Q: A tryptophan on a strand stands out at this site, among prolines and other aromatic rings. The target is a putative restriction endonuclease domain-containing protein from Pirellulaceae.

Target: MSIDPHPFPTYTAEDYAAWKGDWELWDGVPIAMSPSPFGRHQSVVAKTVTHLTLALEASDCHATVVSELDWIVRSDTVVRPDVMLICGDPPDTHQRATPALVVEVLSPSTQANDRGFKRTLYREQGVATYLIVDPIQETVESIHMDAPGAASTVVSSMKLTVCDHCEIDIDAARFFPKRRPA

Starting minibinder: MSKEERIRKALKEMGFSDSQIEKIIEYFKMNNILPAEIAEEQKEYYLEKLRPFLEDYYGVDVDELLRRLR

A model of the two together, with the target as the first chain:
């Protein structure tokens, strides 16, 4: 029996930096990101950023909310979460330290990934709070980061402590656009 | 015959080993080429986006693969 010399391609974050288009890199494997998301996905991302930013300001927290910023996790892994809550100031270039909170907004092409590789990666990196947001069902799901497996809770509201002692209130309804009156 | 089975057959006819085929199939699944919930035009988009990596790393002639899948 011969051993096949060609496993998955192995690339680095340095290789990744030269690529055109929207990519992630998972343990050396290039992953094509979806084409530009449609308006509802983008509206939910914008609402999420707005809600989290206002919650931080209401509690006078020294923290930053960013959207669609690369997080260089390690030499062979780069992800671009929909939203990150980062303690302190925004980075000059890419995120390298573990964010306090990550939000992924579902689409058909991402659902398995958000519950599989991404969940495992974020737990291993010490992300304390991971939220999966369904723009169609209008749910916010908190992934249980302290237990193995796929356990999660759909929340209507939650209180979080981020960045040591900063307390913020999250209201799931604020993640979603309202119906416009006629 | 399922699309996955057709791709496996085509790759075998193109000279890939079973081990190579399994890795290529796994890569296609990770990149939205095989899952049934992905629309065919999106699968074509992903396949074209992956072409450089398939050709450079796996030596897969993407035009030949597509011809065999016609």
């Amino acid at each position: 029996m011969s051993i096949d010399p060609h496993p998955f391609p192995t690339y680095t974050a340095e290789d990744y930096a030269a690529w055109k288009g929207d990519w992630e890199l998972w343990d050396g494997v290039p992953i094509a990101m979806s084409p530009s998301p449609f308006g509802r996905h983008q509206s939910v991302v914008a609402k999420t950023v707005t809600h989290l930013t206002l919650a931080l300001e209401a509690s006078d927290c020294h923290a930053t909310v960013v959207s669609e910023l690369d997080w260089i996790v390690r030499s062979d892994t780069v992800v671009r979460p929909d939203v990150m809550l980062i303690c302190g100031d925004p980075p000059d270039t890419h995120q390298r330290a573990t964010p306090a909170l990550v939000v992924e907004v579902l689409s058909p092409s991402t659902q398995a990934n958000d519950r599989g590789f991404k969940r495992t990666l974020y737990r291993e990196q010490g992300v304390a709070t991971y939220l999966i947001v369904d723009p169609i069902q209008e749910t916010v799901e908190s992934i249980h980061m302290d237990a193995p497996g796929a356990a999660s809770t759909v929340v209507s509201s939650m209180k979080l402590t981020v960045c040591d002692h900063c307390e913020i209130d999250i209201d799931a309804a604020r993640f979603f656009p309202k119906r416009r009156p006629a | 015959m399922s699309k996955e089975e057709r791709i496996r057959k085509a790759l075998k006819e193109m000279g890939f080993s079973d081990s190579q085929i399994e890795k290529i199939i796994e890569y296609f699944k990770m990149n939205n080429i095989l899952p049934a919930e992905i629309a065919e035009e999106q699968k074509e988009y992903y396949l074209e986006k992956l072409r450089p990596f398939l050709e450079d790393y796996y030596g897969v002639d993407v035009d030949e693969l597509l011809r065999r899948l016609r």

How is each mutation judged?

A: Each round is compared with the running best. All structures and outcomes come from computer prediction, with nothing measured experimentally.

Q: Binder Lys49, in helix 3, hydrogen-bonds to the target's Asp22 backbone and lies against Trp23 and Ala32. What does p.Lys49Arg do?

A: Predicted binding is essentially unchanged, so lysine stays. Arginine preserves the charge, but its placement is uncertain.

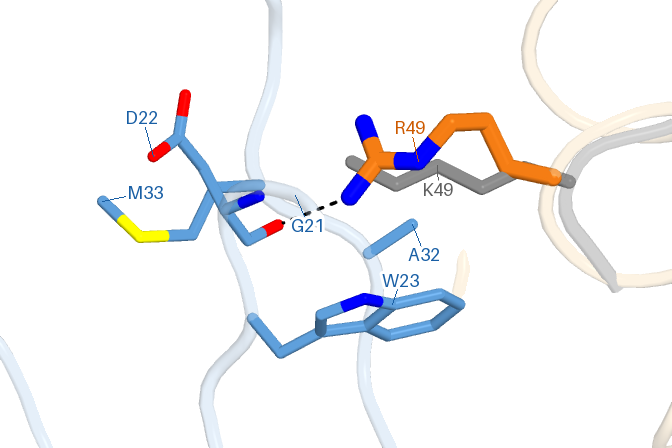
Binder p.Lys49Arg (old side chain gray, new orange) beside target Asp22, Trp23 and Ala32 (blue). The close-ups each come from a single predicted structure, whose polar contacts are dashed; the text follows the consensus of the predictions, so the two can differ.

Q: On the same helix, Phe53 nestles among target Tyr11, Trp19, Trp23 and Pro30. What about p.Phe53Tyr?

A: Computed binding goes down. No reliable arrangement emerges, but a hydroxyl may suit this largely nonpolar pocket poorly.

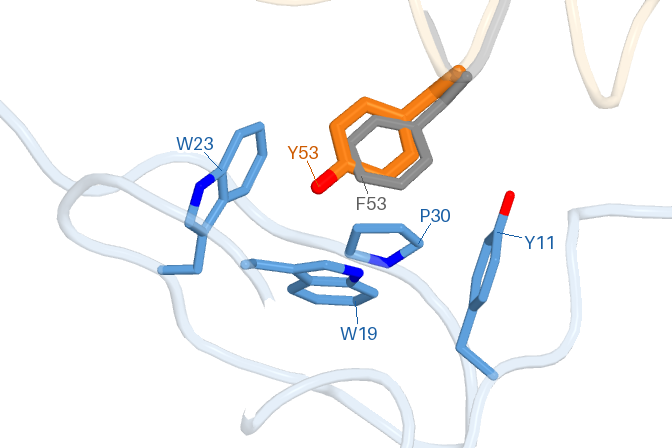
p.Phe53Tyr overlaid on the earlier pose, with target Tyr11, Trp19, Trp23 and Pro30.

Q: Binder Tyr46, also in helix 3, touches target Ala32 and hydrogen-bonds to Ser34. And p.Tyr46Lys?

A: Predicted binding is greatly improved, making this the running best. Lysine keeps the Ala32 contact. Some contacts elsewhere disappear, while binder Ile38, Tyr45 and Leu50 newly reach target Pro108, Ser34 and Ala32, respectively. Removing the ring may let its neighbors settle closer.

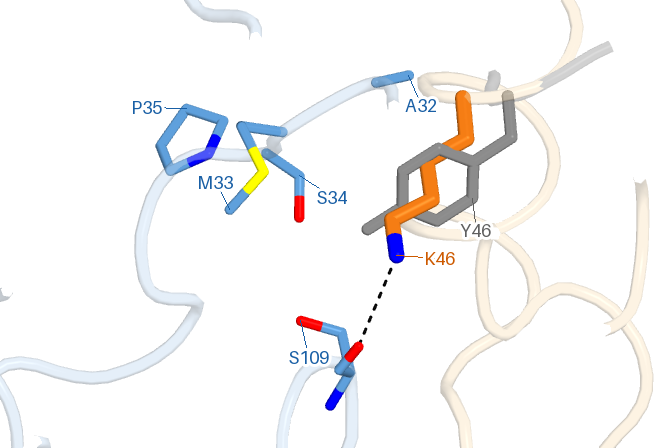
p.Tyr46Lys with target Ala32 and Ser34.

Q: Binder Glu26, in helix 2, rests on target Phe8. How does p.Glu26Leu fare?

A: Computed binding holds about level, and glutamate stays. Leucine meets the same ring, apparently gaining little from being more hydrophobic.

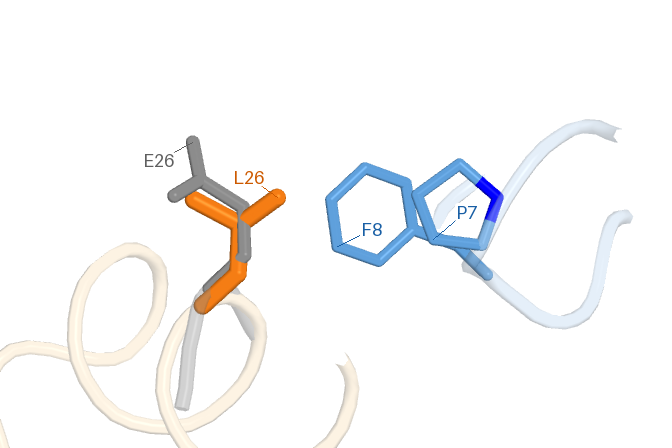
p.Glu26Leu with target Pro7 and Phe8.

Q: In helix 3, Tyr45 touches target Ser34 and Pro35, while binder Tyr57 and Tyr58 hydrogen-bond to the target backbone from His6 to Phe8. What of p.Tyr45Phe/p.Tyr57Phe/p.Tyr58Phe?

A: The trio is predicted to impair binding. All the rings still touch the target, but those hydrogen bonds vanish. The hydroxyls probably help secure that loop, though no mutation is isolated.

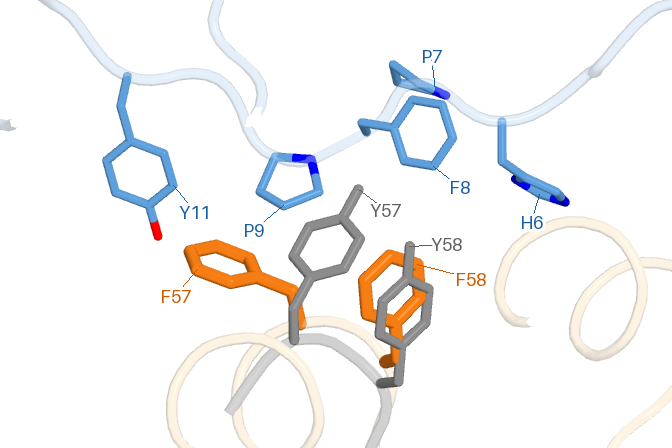
p.Tyr57Phe/p.Tyr58Phe with target His6 through Pro9 and Tyr11.

Q: Binder Phe53 now touches target Pro9 as well as its pocket. What happens with p.Phe53Trp?

A: Computed binding drops sharply, leaving no dependable model of the complex. The double ring may be too bulky here.

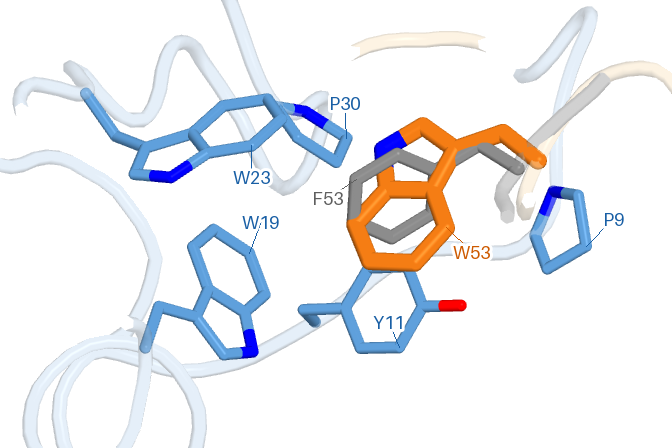
p.Phe53Trp with target Pro9, Tyr11, Trp19, Trp23 and Pro30.

Q: Binder Lys23 meets target Pro7; binder Met30 meets Phe8, Val29 and Ile31; binder Leu50 meets Trp23 and Ala32. And p.Lys23Leu/p.Met30Leu/p.Leu50Tyr, spanning helices 2 and 3?

A: Predicted binding is greatly reduced, and the binder cannot be placed reliably. Branching at 30 or bulk at 50 might spoil the fit, but the effects are inseparable.

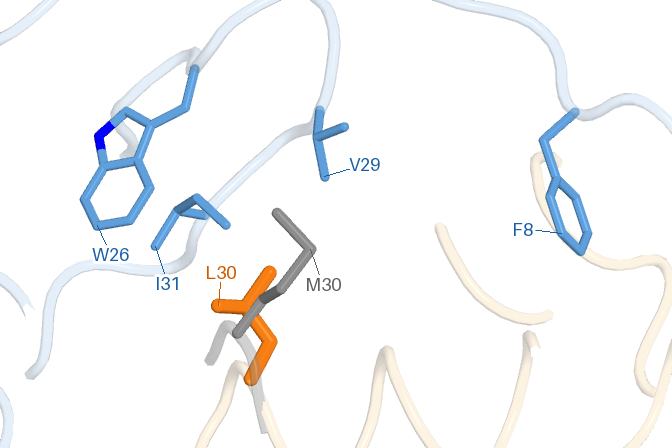
p.Met30Leu with target Phe8, Trp26, Val29 and Ile31.

Q: Asn32, in a binder loop, hydrogen-bonds to the backbone of target Ser109. What does p.Asn32Arg bring?

A: It is expected to reduce affinity substantially. Arginine bonds instead to the target's Pro108 backbone and reaches Ala112 and Asn113, while binder Tyr57 loses its backbone bonds. The longer side chain may shift the whole binder.

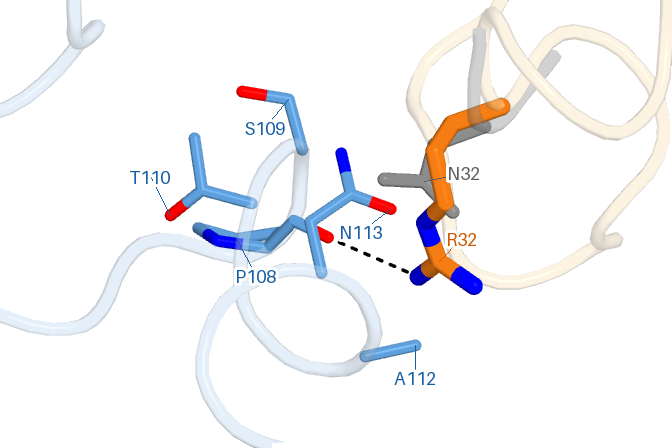
p.Asn32Arg with target Pro108, Ser109, Ala112 and Asn113.

Q: Next is p.Glu26Leu/p.Tyr27Phe/p.Gln42Glu. Binder Glu26 touches target Phe8. Its neighbor Tyr27 covers target Phe8, Pro9, Val29 and Pro30, bonding to Pro30's backbone. In helix 3, Gln42 hydrogen-bonds to target Ser34. What follows?

A: Computed binding goes up, and all three mutations join the running best. Leu26 and Phe27 keep the packing, and although the hydroxyl's bond is gone, binder Asn31 now bonds to target Pro30. Glu42 bonds to both target Ser34 and Ser109, plausibly because a carboxylate accepts hydrogen bonds well. Leu26 alone made little difference, but credit within this combination remains unresolved.

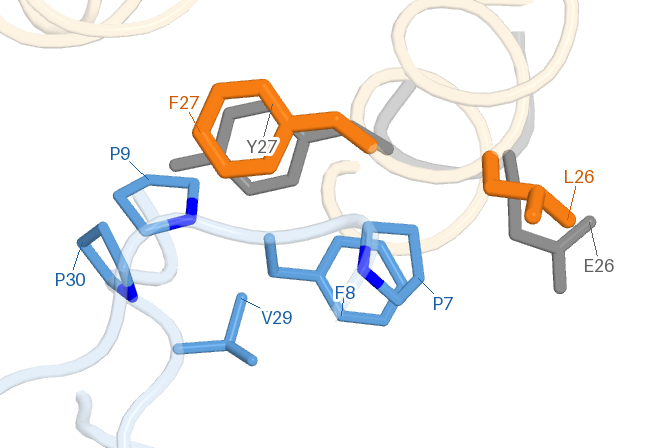
p.Glu26Leu/p.Tyr27Phe with target Phe8, Pro9, Val29 and Pro30.

Q: Binder Phe53 still sits among target Tyr11, Trp19, Trp23 and Pro30. How does p.Phe53Tyr do in this background?

A: Predicted binding is much reduced. Tyrosine bonds to the target's Pro9 backbone but leaves both tryptophans, suggesting that satisfying the hydroxyl pulls the ring out of position.

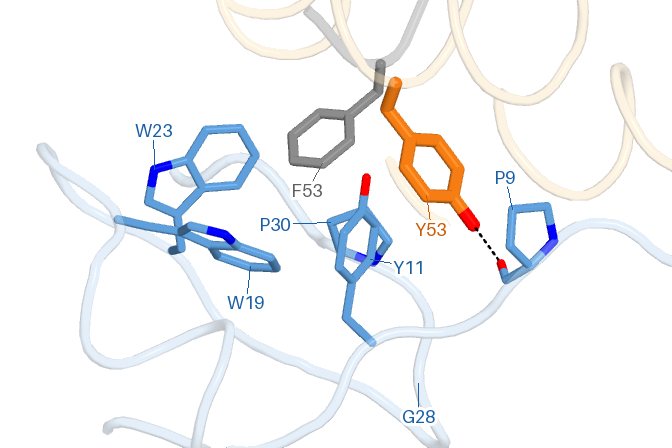
p.Phe53Tyr with target Pro9, Tyr11, Trp19, Trp23 and Pro30.

Q: Binder Met30 lies on target Phe8, Val29 and Ile31; binder Lys46 on Ala32 and Ser34; binder Leu50 on Trp23 and Ala32. What about p.Met30Gln/p.Lys46Glu/p.Leu50His?

A: This round is predicted to impair binding severely, and gives no trustworthy contacts. Polar groups on hydrophobic surfaces, the charge reversal, or both could be responsible.

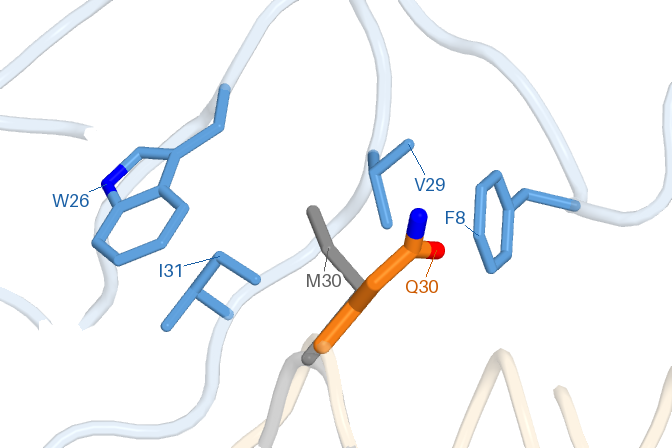
p.Met30Gln overlaid on the earlier pose, with target Phe8, Trp26, Val29 and Ile31.

Q: In helix 2, Asn31 hydrogen-bonds to the backbone of target Pro30 and Ala32 and touches Ile31. And p.Asn31Ser?

A: Computed binding falls steeply. The arrangement is uncertain, but serine is probably too short to bridge those backbone groups as an amide can.

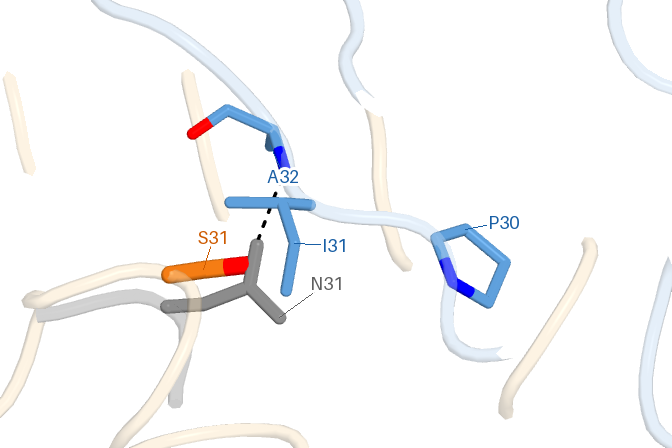
p.Asn31Ser with target Pro30, Ile31 and Ala32.

Q: Ala36, in a binder loop, has no lasting contact with the target. What does p.Ala36Asp do?

A: It is expected to enhance affinity, and enters the running best. Aspartate makes no persistent contact either, so the contacts do not explain the gain.

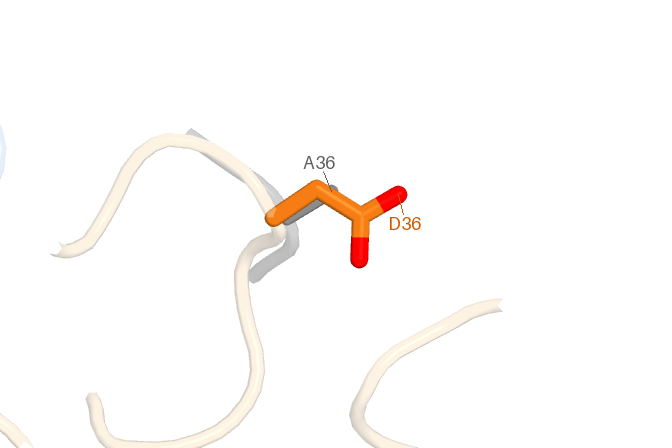
p.Ala36Asp, with no target residue near enough to draw.

Q: Binder Lys49 now bonds to the backbone of target Asp22 and Met33, still lying against Trp23 and Ala32. What about p.Lys49Phe?

A: Predicted binding is strongly reduced. The ring touches target Gly21 and Trp23 but cannot donate hydrogen bonds, which likely accounts for the loss.

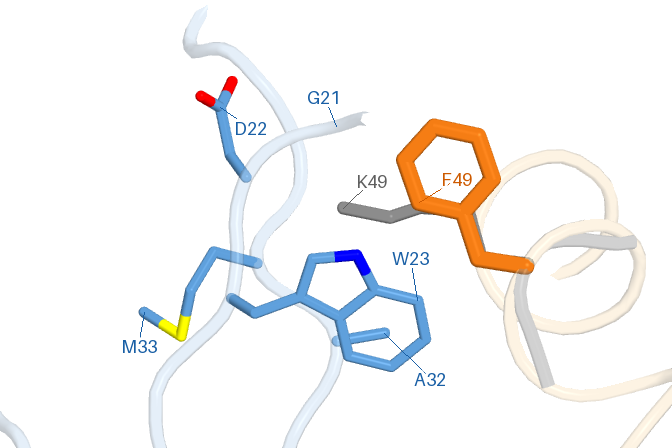
p.Lys49Phe with target Gly21, Asp22, Trp23 and Met33.

Q: Binder Asn31 bonds to the target strand, binder Lys46 touches target Ala32, and binder Phe53 fills the aromatic pocket. How does p.Asn31Val/p.Lys46Ser/p.Phe53His fare?

A: Computed binding goes far down, with no credible placement. Losing the amide and putting a polar ring in the pocket are plausible causes, though neither is separated from the serine.

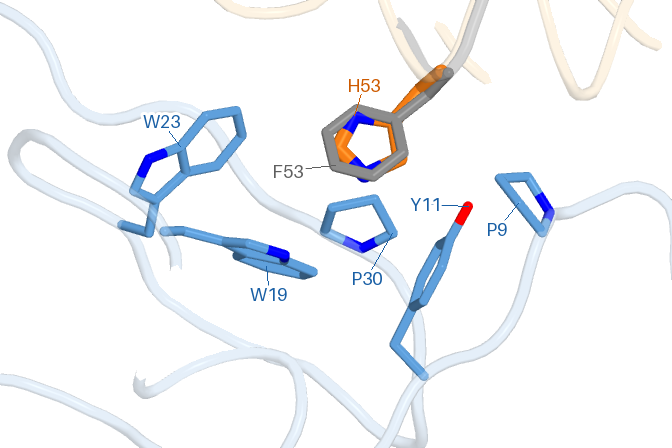
p.Phe53His overlaid on the earlier pose, with target Tyr11, Trp19, Trp23 and Pro30.

Q: Binder Leu26 touches target Phe8; binder Glu42 bonds to Ser34 and Ser109; binder Lys49 bonds to Asp22 and Met33. And p.Leu26Lys/p.Glu42Gln/p.Lys49Gln?

A: Together they are expected to reduce affinity greatly. Lys26 still meets Phe8, but Gln42 only grazes target Pro35, and Gln49 keeps the Asp22 bond without the one to Met33. The missing hydrogen bonds probably share the blame.

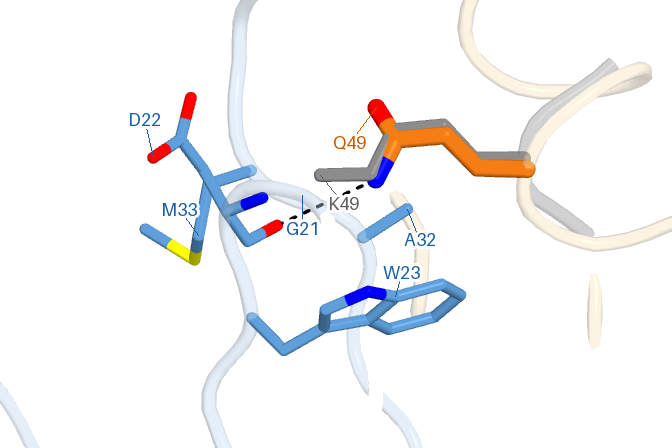
p.Lys49Gln with target Asp22, Trp23, Ala32 and Met33.

Q: Which design comes out best overall?

A: The one carrying p.Glu26Leu/p.Tyr27Phe/p.Ala36Asp/p.Gln42Glu/p.Tyr46Lys, whose predicted binding is greatly improved over the start: MSKEERIRKALKEMGFSDSQIEKIILFFKMNNILPDEIAEEEKEYKLEKLRPFLEDYYGVDVDELLRRLR

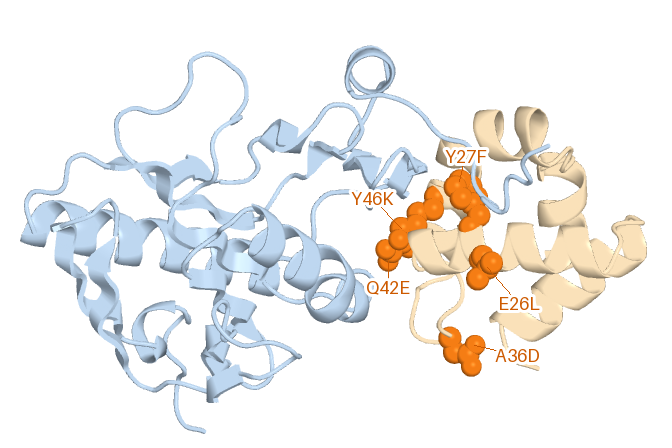
The final complex, target pale blue and binder pale orange, with mutated side chains as orange spheres.

Q: What does this target want from a binder?

A: The predictions favor closely fitted nonpolar side chains: phenylalanine at binder position 53 against target Trp19 and Trp23 and, less certainly, binder Phe27, Met30 and Leu50 nearby. They also favor hydrogen bonds to the target backbone from binder Asn31, Asn32 and Lys49, and probably Tyr57 and Tyr58. Lysine is preferred over tyrosine at 46, and aspartate over alanine at 36, while glutamate at 42 may help by bridging the target's serines. They argue against a hydroxyl or larger ring at 53, a shorter side chain at 31, a long arginine at 32, and an aromatic ring replacing the amine at 49.